# Designing a nanobody against ribosomal protein S20

The starting design was a 117-residue nanobody, modelled against helices of the 30S ribosomal protein S20 from Mycoplasmoides.

Target sequence: MANIKSNAKSAERARAARTVHKAEKSYLRNRIKEAKATGNSDKVNLAFKALDSKASKGLIKKSTANRLKSRLAKHVNKMNSPQNNNQ

Starting nanobody: QVQLQESGGGLVQPGGSLRLSCAASGSDIRDVTVGWYRQAPGKQREPVAISDFDGGTEYAEPVKGRFTISRDNAQNKVYLQMNSLKPEDTAVYYCWLNDIIVLLESWGQGTQVTVSS

Folding the sequences together gives this model.
């Protein structure tokens, strides 16, 4: 939720602490969260693009991006399985 | 399930050093965010150091330059090197793991660090 903003120094320290707690609170985390919550192929594709973007920028190894994409796809496929149709 | 086991805590004099270790099981730390939190008596648990799965690290301001988080992916372990320790670093230190893919958060049992002369 919203941070306390009336005390700039206190707010800066509080923001930094939440940032450390949520070190991966980037665009990528939200895309993965939405993909898992919905099982929607459009959301999965956005998560894949975010992972590929980090890999092309050298921020993560390509092998890491590929492993995360495979794990996400596997998890989403379980959600969308006809035999395990929990929608 | 994922289990985290801390070790390396103890009693140390101001200015001293300790290395905390966290052994993870049930999860491959290569693909997850890991970190260390601490809780001093009468205070809320607070983040200390985070190592993101993408190689990024973040440190709480009071420990920057003194603490270093690291990983040993082959042994599936996370470390916290704590140098130039101060009495205000006295706390129970917890290993923490967050798996972004399965949205899983796990905590260790904690290890006591006491900095006192």

Numbering runs sequentially along each chain, without an antibody scheme. Residues belong to the binder unless marked as the target's. All structures and binding effects here came from computation, with nothing measured.

CDR3 made most of the initial contacts. Asp99 formed a salt bridge with target Arg71, and Ile100 lay against target Arg29 and Ile32. Ile101 nestled among target Ile32, Leu68, Arg71 and Leu72, while Val102 and Leu103 rested on target His75 and Lys36, respectively. The backbones of Ile101 and Val102 also hydrogen-bonded to that lysine. In CDR1, Arg30 and Asp31 both met target Arg67, and in CDR2, Phe53 covered target Leu28 and Leu68.

At each step, a script made substitutions in the reference, meaning the best design so far.

## Step 1: Arg30Lys

Judged against the reference, Arg30Lys diminished predicted binding. Arg30 had lain against target Arg67 despite their like charges, and the variant could not be placed with confidence. Flat guanidinium groups can stack, so lysine may have kept the repulsion while giving up the packing.

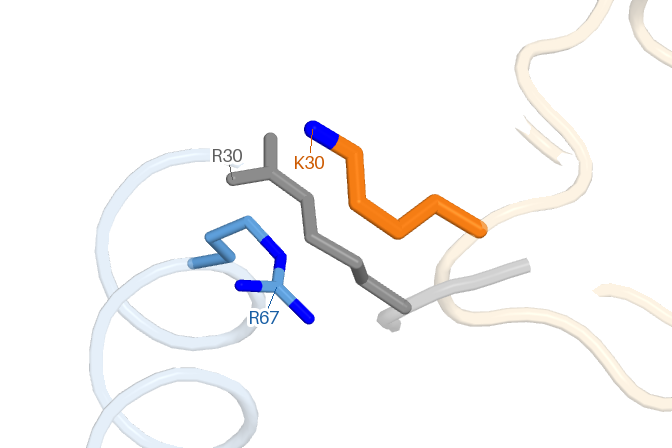
Arg30Lys near target Arg67, with the old side chain gray, the new one orange and target residues blue. In every panel, a dashed line is a polar contact in that particular model; the text counts only contacts that most of the models share.

## Step 2: Val102Pro

Carrying Val102Pro, the binder was predicted to bind worse than the reference. Valine had touched target His75 and made a backbone hydrogen bond to target Lys36. No reliable pose emerged with proline, whose ring may have forced CDR3 out of the shape that bond required.

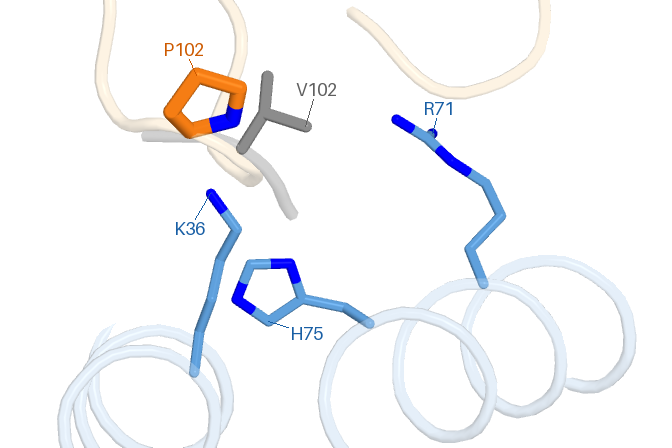
Val102Pro with target Lys36, Arg71 and His75.

## Step 3: Phe53Asn

For Phe53Asn, the computed change in binding was a decrease. The aromatic ring had covered target Leu28 and Leu68, and without it the binder's placement became uncertain. A small polar amide is probably a poor partner for two leucines.

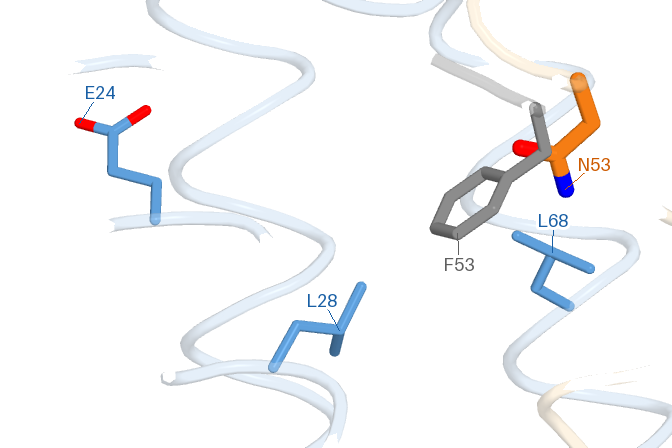
Phe53Asn with target Glu24, Leu28 and Leu68.

## Step 4: Leu104Ile

Introduced into the reference, Leu104Ile produced essentially no net change in predicted binding. The pose moved, but neither side chain at this CDR3 position kept a steady hold on the target. The starting design remained the reference.

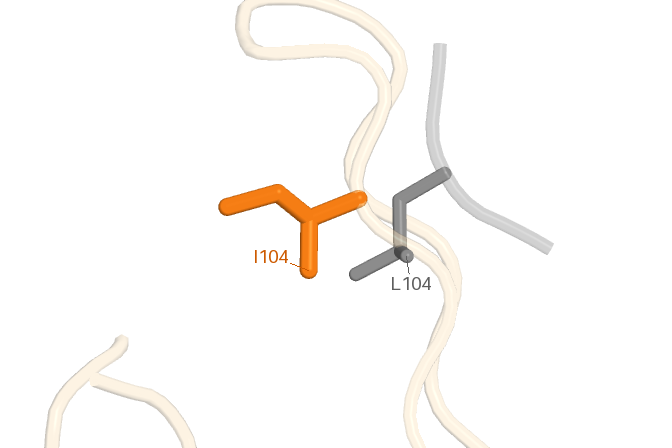
Leu104Ile, with no target residue near enough to draw.

## Step 5: Arg30Leu + Ile50Asp + Ile101Val

The binder with Arg30Leu + Ile50Asp + Ile101Val underperformed the reference in the prediction and had no dependable pose. The substitutions removed the arginine beside target Arg67, charged a CDR2 position that had no steady target contact, and shortened the isoleucine lodged among target Ile32, Leu68 and Leu72. Any of the three could have been responsible.

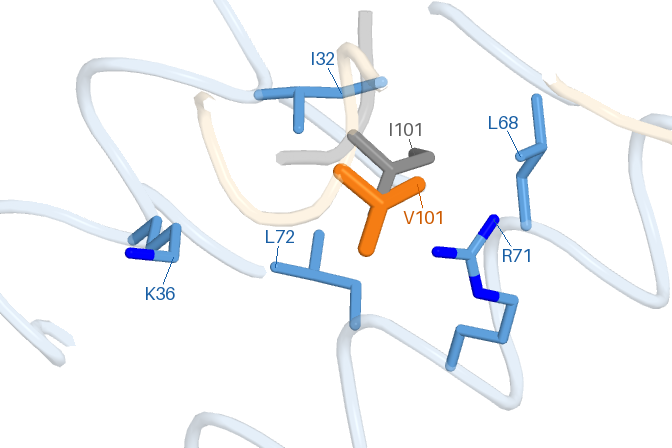
Ile101Val with target Ile32, Lys36, Leu68, Arg71 and Leu72.

## Step 6: Val102Ala

Val102Ala conferred greatly improved predicted binding, and the variant became the reference. Alanine gave up the contact with target His75 but kept the backbone hydrogen bond to target Lys36. The binder shifted, and Ile100 now also reached target Leu28. A smaller side chain, free of proline's backbone constraint, plausibly let the loop settle more closely.

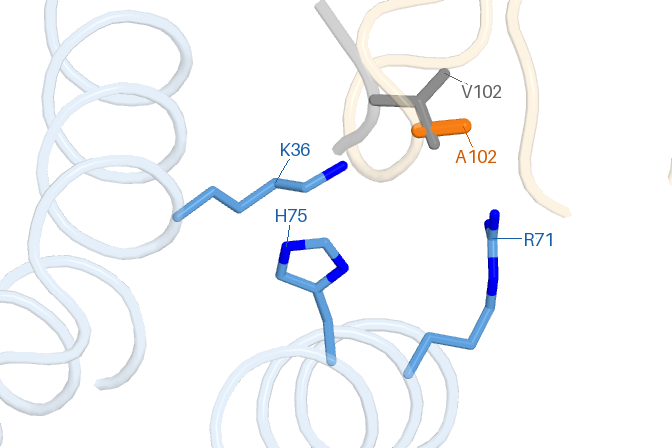
Val102Ala with target Lys36, Arg71 and His75.

## Step 7: Arg30Tyr + Val32Asn + Asp54Ser

Carrying Arg30Tyr + Val32Asn + Asp54Ser, the binder was expected to bind far worse than the reference. Arg30 had rested on target Arg67, and Val32 had only grazed target Arg71. Asp54, in CDR2, had formed salt bridges with target Lys25 and Lys54, hydrogen-bonded to target His21 and touched target Ile60. Losing that network may have mattered, but the variant had no trustworthy pose and the three effects could not be separated.

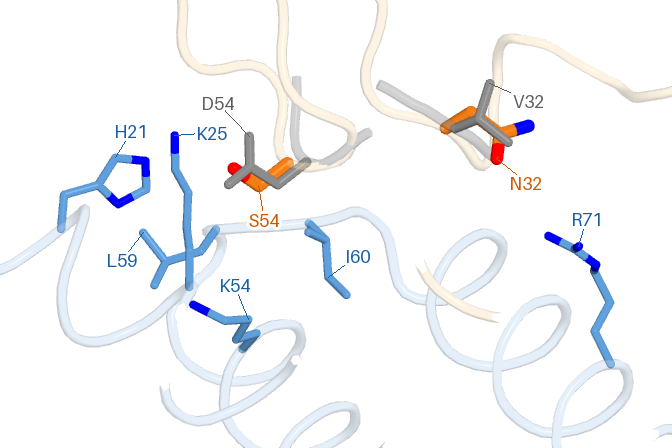
Asp54Ser and Val32Asn with target His21, Lys25, Lys54, Leu59, Ile60 and Arg71.

## Step 8: Asp54Thr

With Asp54Thr alone, computed binding showed a large decrease. Threonine still lay against target Ile60, but both salt bridges and the hydrogen bond to target His21 disappeared. In this design, a neutral hydroxyl apparently could not stand in for a carboxylate among lysines.

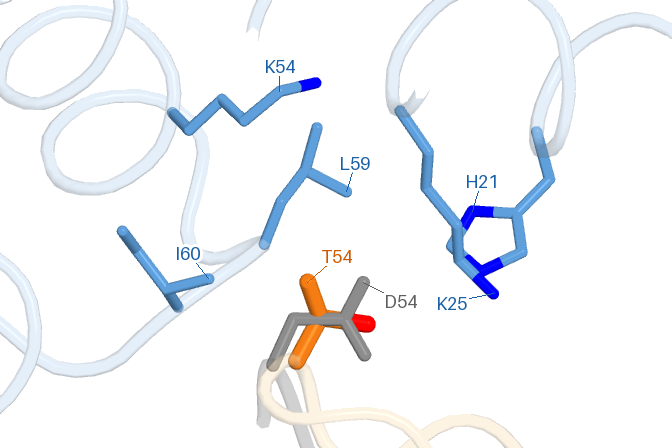
Asp54Thr with target His21, Lys25, Lys54, Leu59 and Ile60.

## Step 9: Asp31Phe + Phe53Arg + Ala102Asp

Introduced together, Asp31Phe + Phe53Arg + Ala102Asp produced a large loss in predicted binding, with no convincing pose. Asp31 had paired with target Arg67, and Phe53 had covered target Leu28 and Leu68. The variant removed that salt bridge, put a positive charge by the leucines and enlarged the residue whose backbone bonded to target Lys36. Each was a plausible cost, though none was isolated.

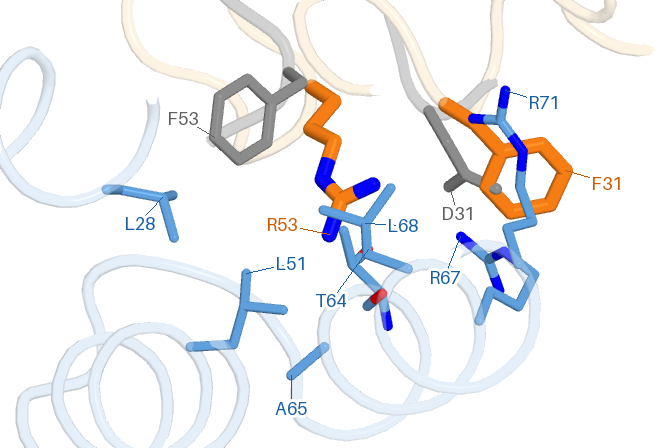
Asp31Phe and Phe53Arg, laid onto the earlier design's pose, with target Leu28, Leu51, Thr64, Ala65, Arg67, Leu68 and Arg71.

## Step 10: Gly56Asn

The binder with Gly56Asn was predicted to outbind the reference, and replaced it. Glycine at this CDR2 position had made no steady contact, while asparagine just brushed target Leu59. Elsewhere, Ile101 gained a contact with target His75. So light a touch hardly explains the gain, which may have come through the loop's conformation.

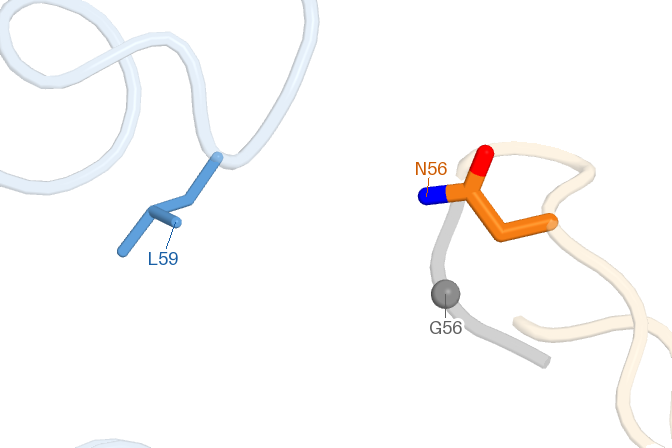
Gly56Asn with target Leu59.

## Step 11: Asp54Thr

Judged against the new reference, Asp54Thr greatly diminished predicted binding. Asp54 had by now changed partners, making a salt bridge and backbone hydrogen bonds with target Lys61 and a hydrogen bond with target Thr64. Threonine retained only the packing against target Ile60, the binder moved, and Ile101 left target His75. Once again, lost polar contacts seem to have gone uncompensated.

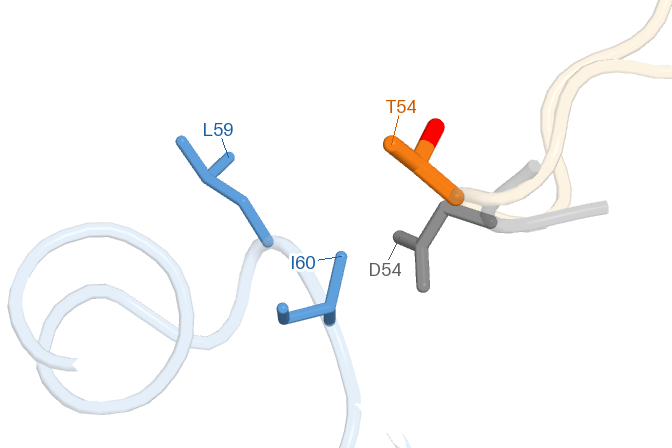
Asp54Thr with target Leu59 and Ile60, the old binder laid onto the new pose.

## Step 12: Leu103Gly

Carrying Leu103Gly, the binder was modelled as binding far worse than the reference. Leucine had lain across target Lys33 and Lys36, whereas glycine scarcely reached the latter, and Ile101 lost target His75. Lysines offer hydrocarbon stems beneath their charged tips, and the leucine probably served to cover them. Glycine may also have loosened the loop.

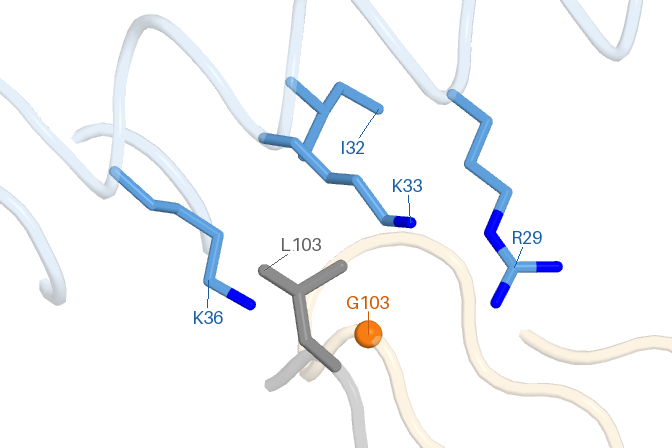
Leu103Gly with target Arg29, Ile32, Lys33 and Lys36.

## Step 13: Thr33Ser

For Thr33Ser, the computed change in binding was essentially none, and the reference stayed. Neither residue at this CDR1 position engaged the target steadily. Ile101 lost target His75 here too, suggesting that this contact counted for little in the preceding losses.

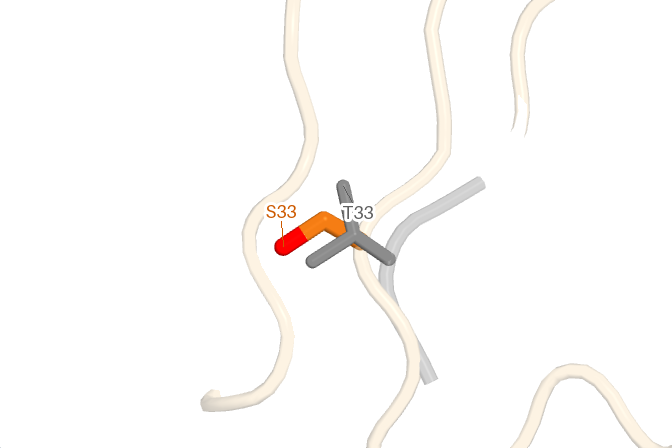
Thr33Ser, with no target residue within drawing range.

## Step 14: Asp54Gly + Thr57Ile + Asn98Asp

Introduced into the reference, Asp54Gly + Thr57Ile + Asn98Asp produced a gain in predicted binding, and all three were carried forward. Gly54 gave up the bonds to target Lys61 and Thr64 and only skimmed target Leu59 and Ile60. Position 57 made no steady contact before or after, and Ile101 parted from target His75. In CDR3, Asp98 turned a faint contact with target Arg29 into a salt bridge.

That bridge may have offset the lost bonds, or glycine may have suited the loop better than threonine had. No substitution can take sole credit, but Asp54 was evidently dispensable in this combination.

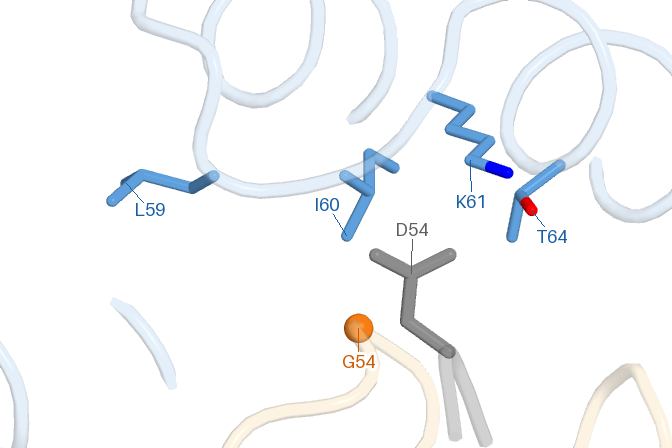
Asp54Gly with target Leu59, Ile60, Lys61 and Thr64.

## Step 15: Thr33Ser

The binder with Thr33Ser roughly matched the updated reference in predicted binding and was not kept. Unlike threonine, serine hydrogen-bonded to target Lys25. Asp52 also gained a hydrogen bond to target His21, and Glu58 met target Arg18. These additions brought no clear benefit, perhaps because exposed polar groups already interact well with water.

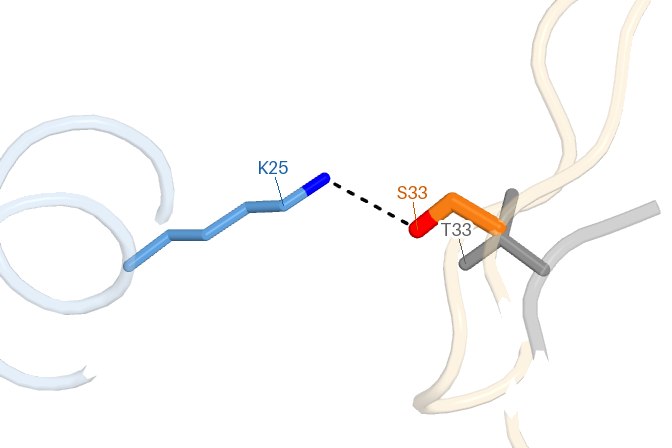
Thr33Ser with target Lys25.

## Step 16: Leu103Gly

Judged against this reference, Leu103Gly conferred diminished predicted binding. Leucine had now spanned target Arg29, Lys33 and Lys36, and glycine left only a glancing contact with the last. The pose shifted and Glu58 reached target Thr19, which apparently did not make up for the uncovered stems.

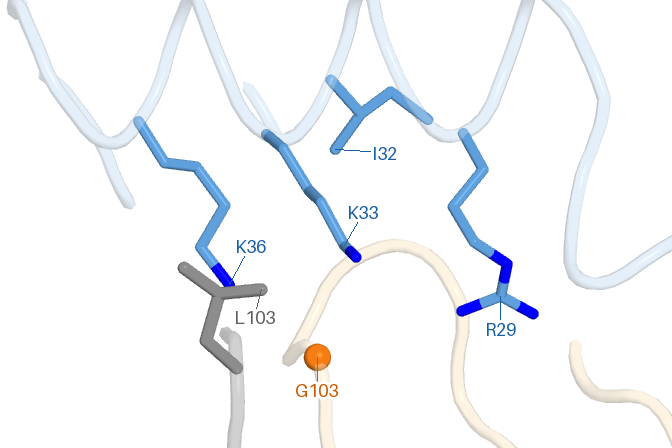
Leu103Gly beside target Arg29, Ile32, Lys33 and Lys36.

## Step 17: Gly54Tyr

Carrying Gly54Tyr, the binder was expected to bind worse than the reference. Where glycine had only skimmed target Leu59 and Ile60, tyrosine pressed against both, along with target His21, Lys25 and Lys54. The added contacts do not explain the loss. Possibly the ring crowded charged groups without offering them the countercharge that aspartate had.

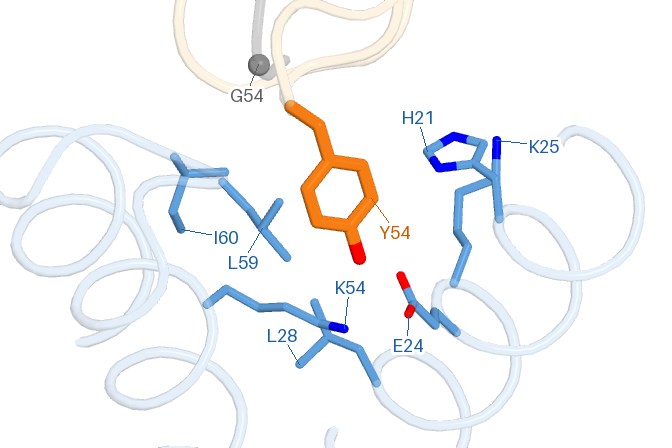
Gly54Tyr with target His21, Glu24, Lys25, Leu28, Lys54, Leu59 and Ile60.

## Step 18: Ile100Lys

For Ile100Lys, the computed change in binding was a large decrease. Isoleucine had fitted against target Leu28, Arg29 and Ile32, and the lysine variant found no secure placement. A positive charge was probably unwelcome both on the hydrophobic patch and beside the arginine.

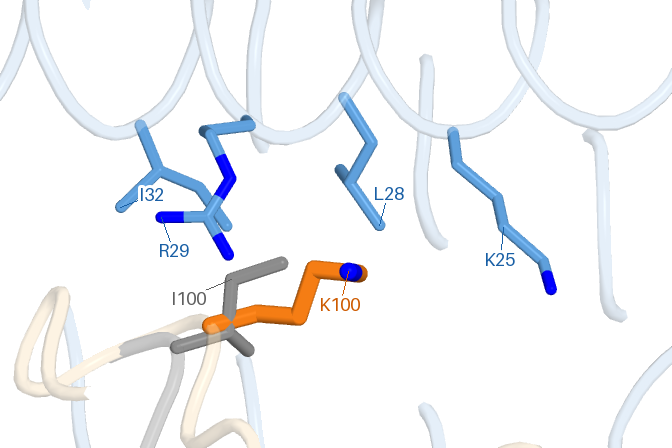
Ile100Lys with target Lys25, Leu28, Arg29 and Ile32.

## What the target wants from a binder

The best design overall came from step 14 and carried Asp54Gly + Gly56Asn + Thr57Ile + Asn98Asp + Val102Ala. It had a confidently modelled interface and was predicted to bind far better than the start.

Final nanobody: QVQLQESGGGLVQPGGSLRLSCAASGSDIRDVTVGWYRQAPGKQREPVAISDFGGNIEYAEPVKGRFTISRDNAQNKVYLQMNSLKPEDTAVYYCWLDDIIALLESWGQGTQVTVSS

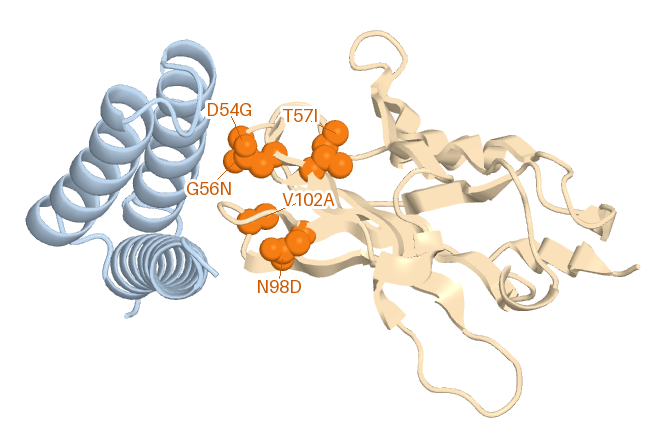
The final complex, with the target pale blue, the binder pale orange and side chains that differ from the start as orange spheres.

The predictions favor a hydrophobic center bordered by acidic residues. Ile100, Ile101 and Phe53 together covered target Leu28, Ile32, Ile60, Leu68 and Leu72, while Leu103 lay across target Arg29, Lys33 and Lys36. Around them, Asp31, Asp52, Asp98 and Asp99 paired with target Arg67, Lys25, Arg29 and Arg71, respectively, although no single substitution tested these bridges.

The models also favor a small alanine at 102, with the backbone there and at 101 bonded to target Lys36, along with asparagine at 56 and arginine at 30 despite its like-charged neighbor. Position 54 worked as aspartate or, in the final combination, as glycine.

They argue against polar or charged side chains at 53 and 100, proline at 102, glycine at 103, and threonine or tyrosine at 54. Extra contacts alone were no guarantee of better predicted binding.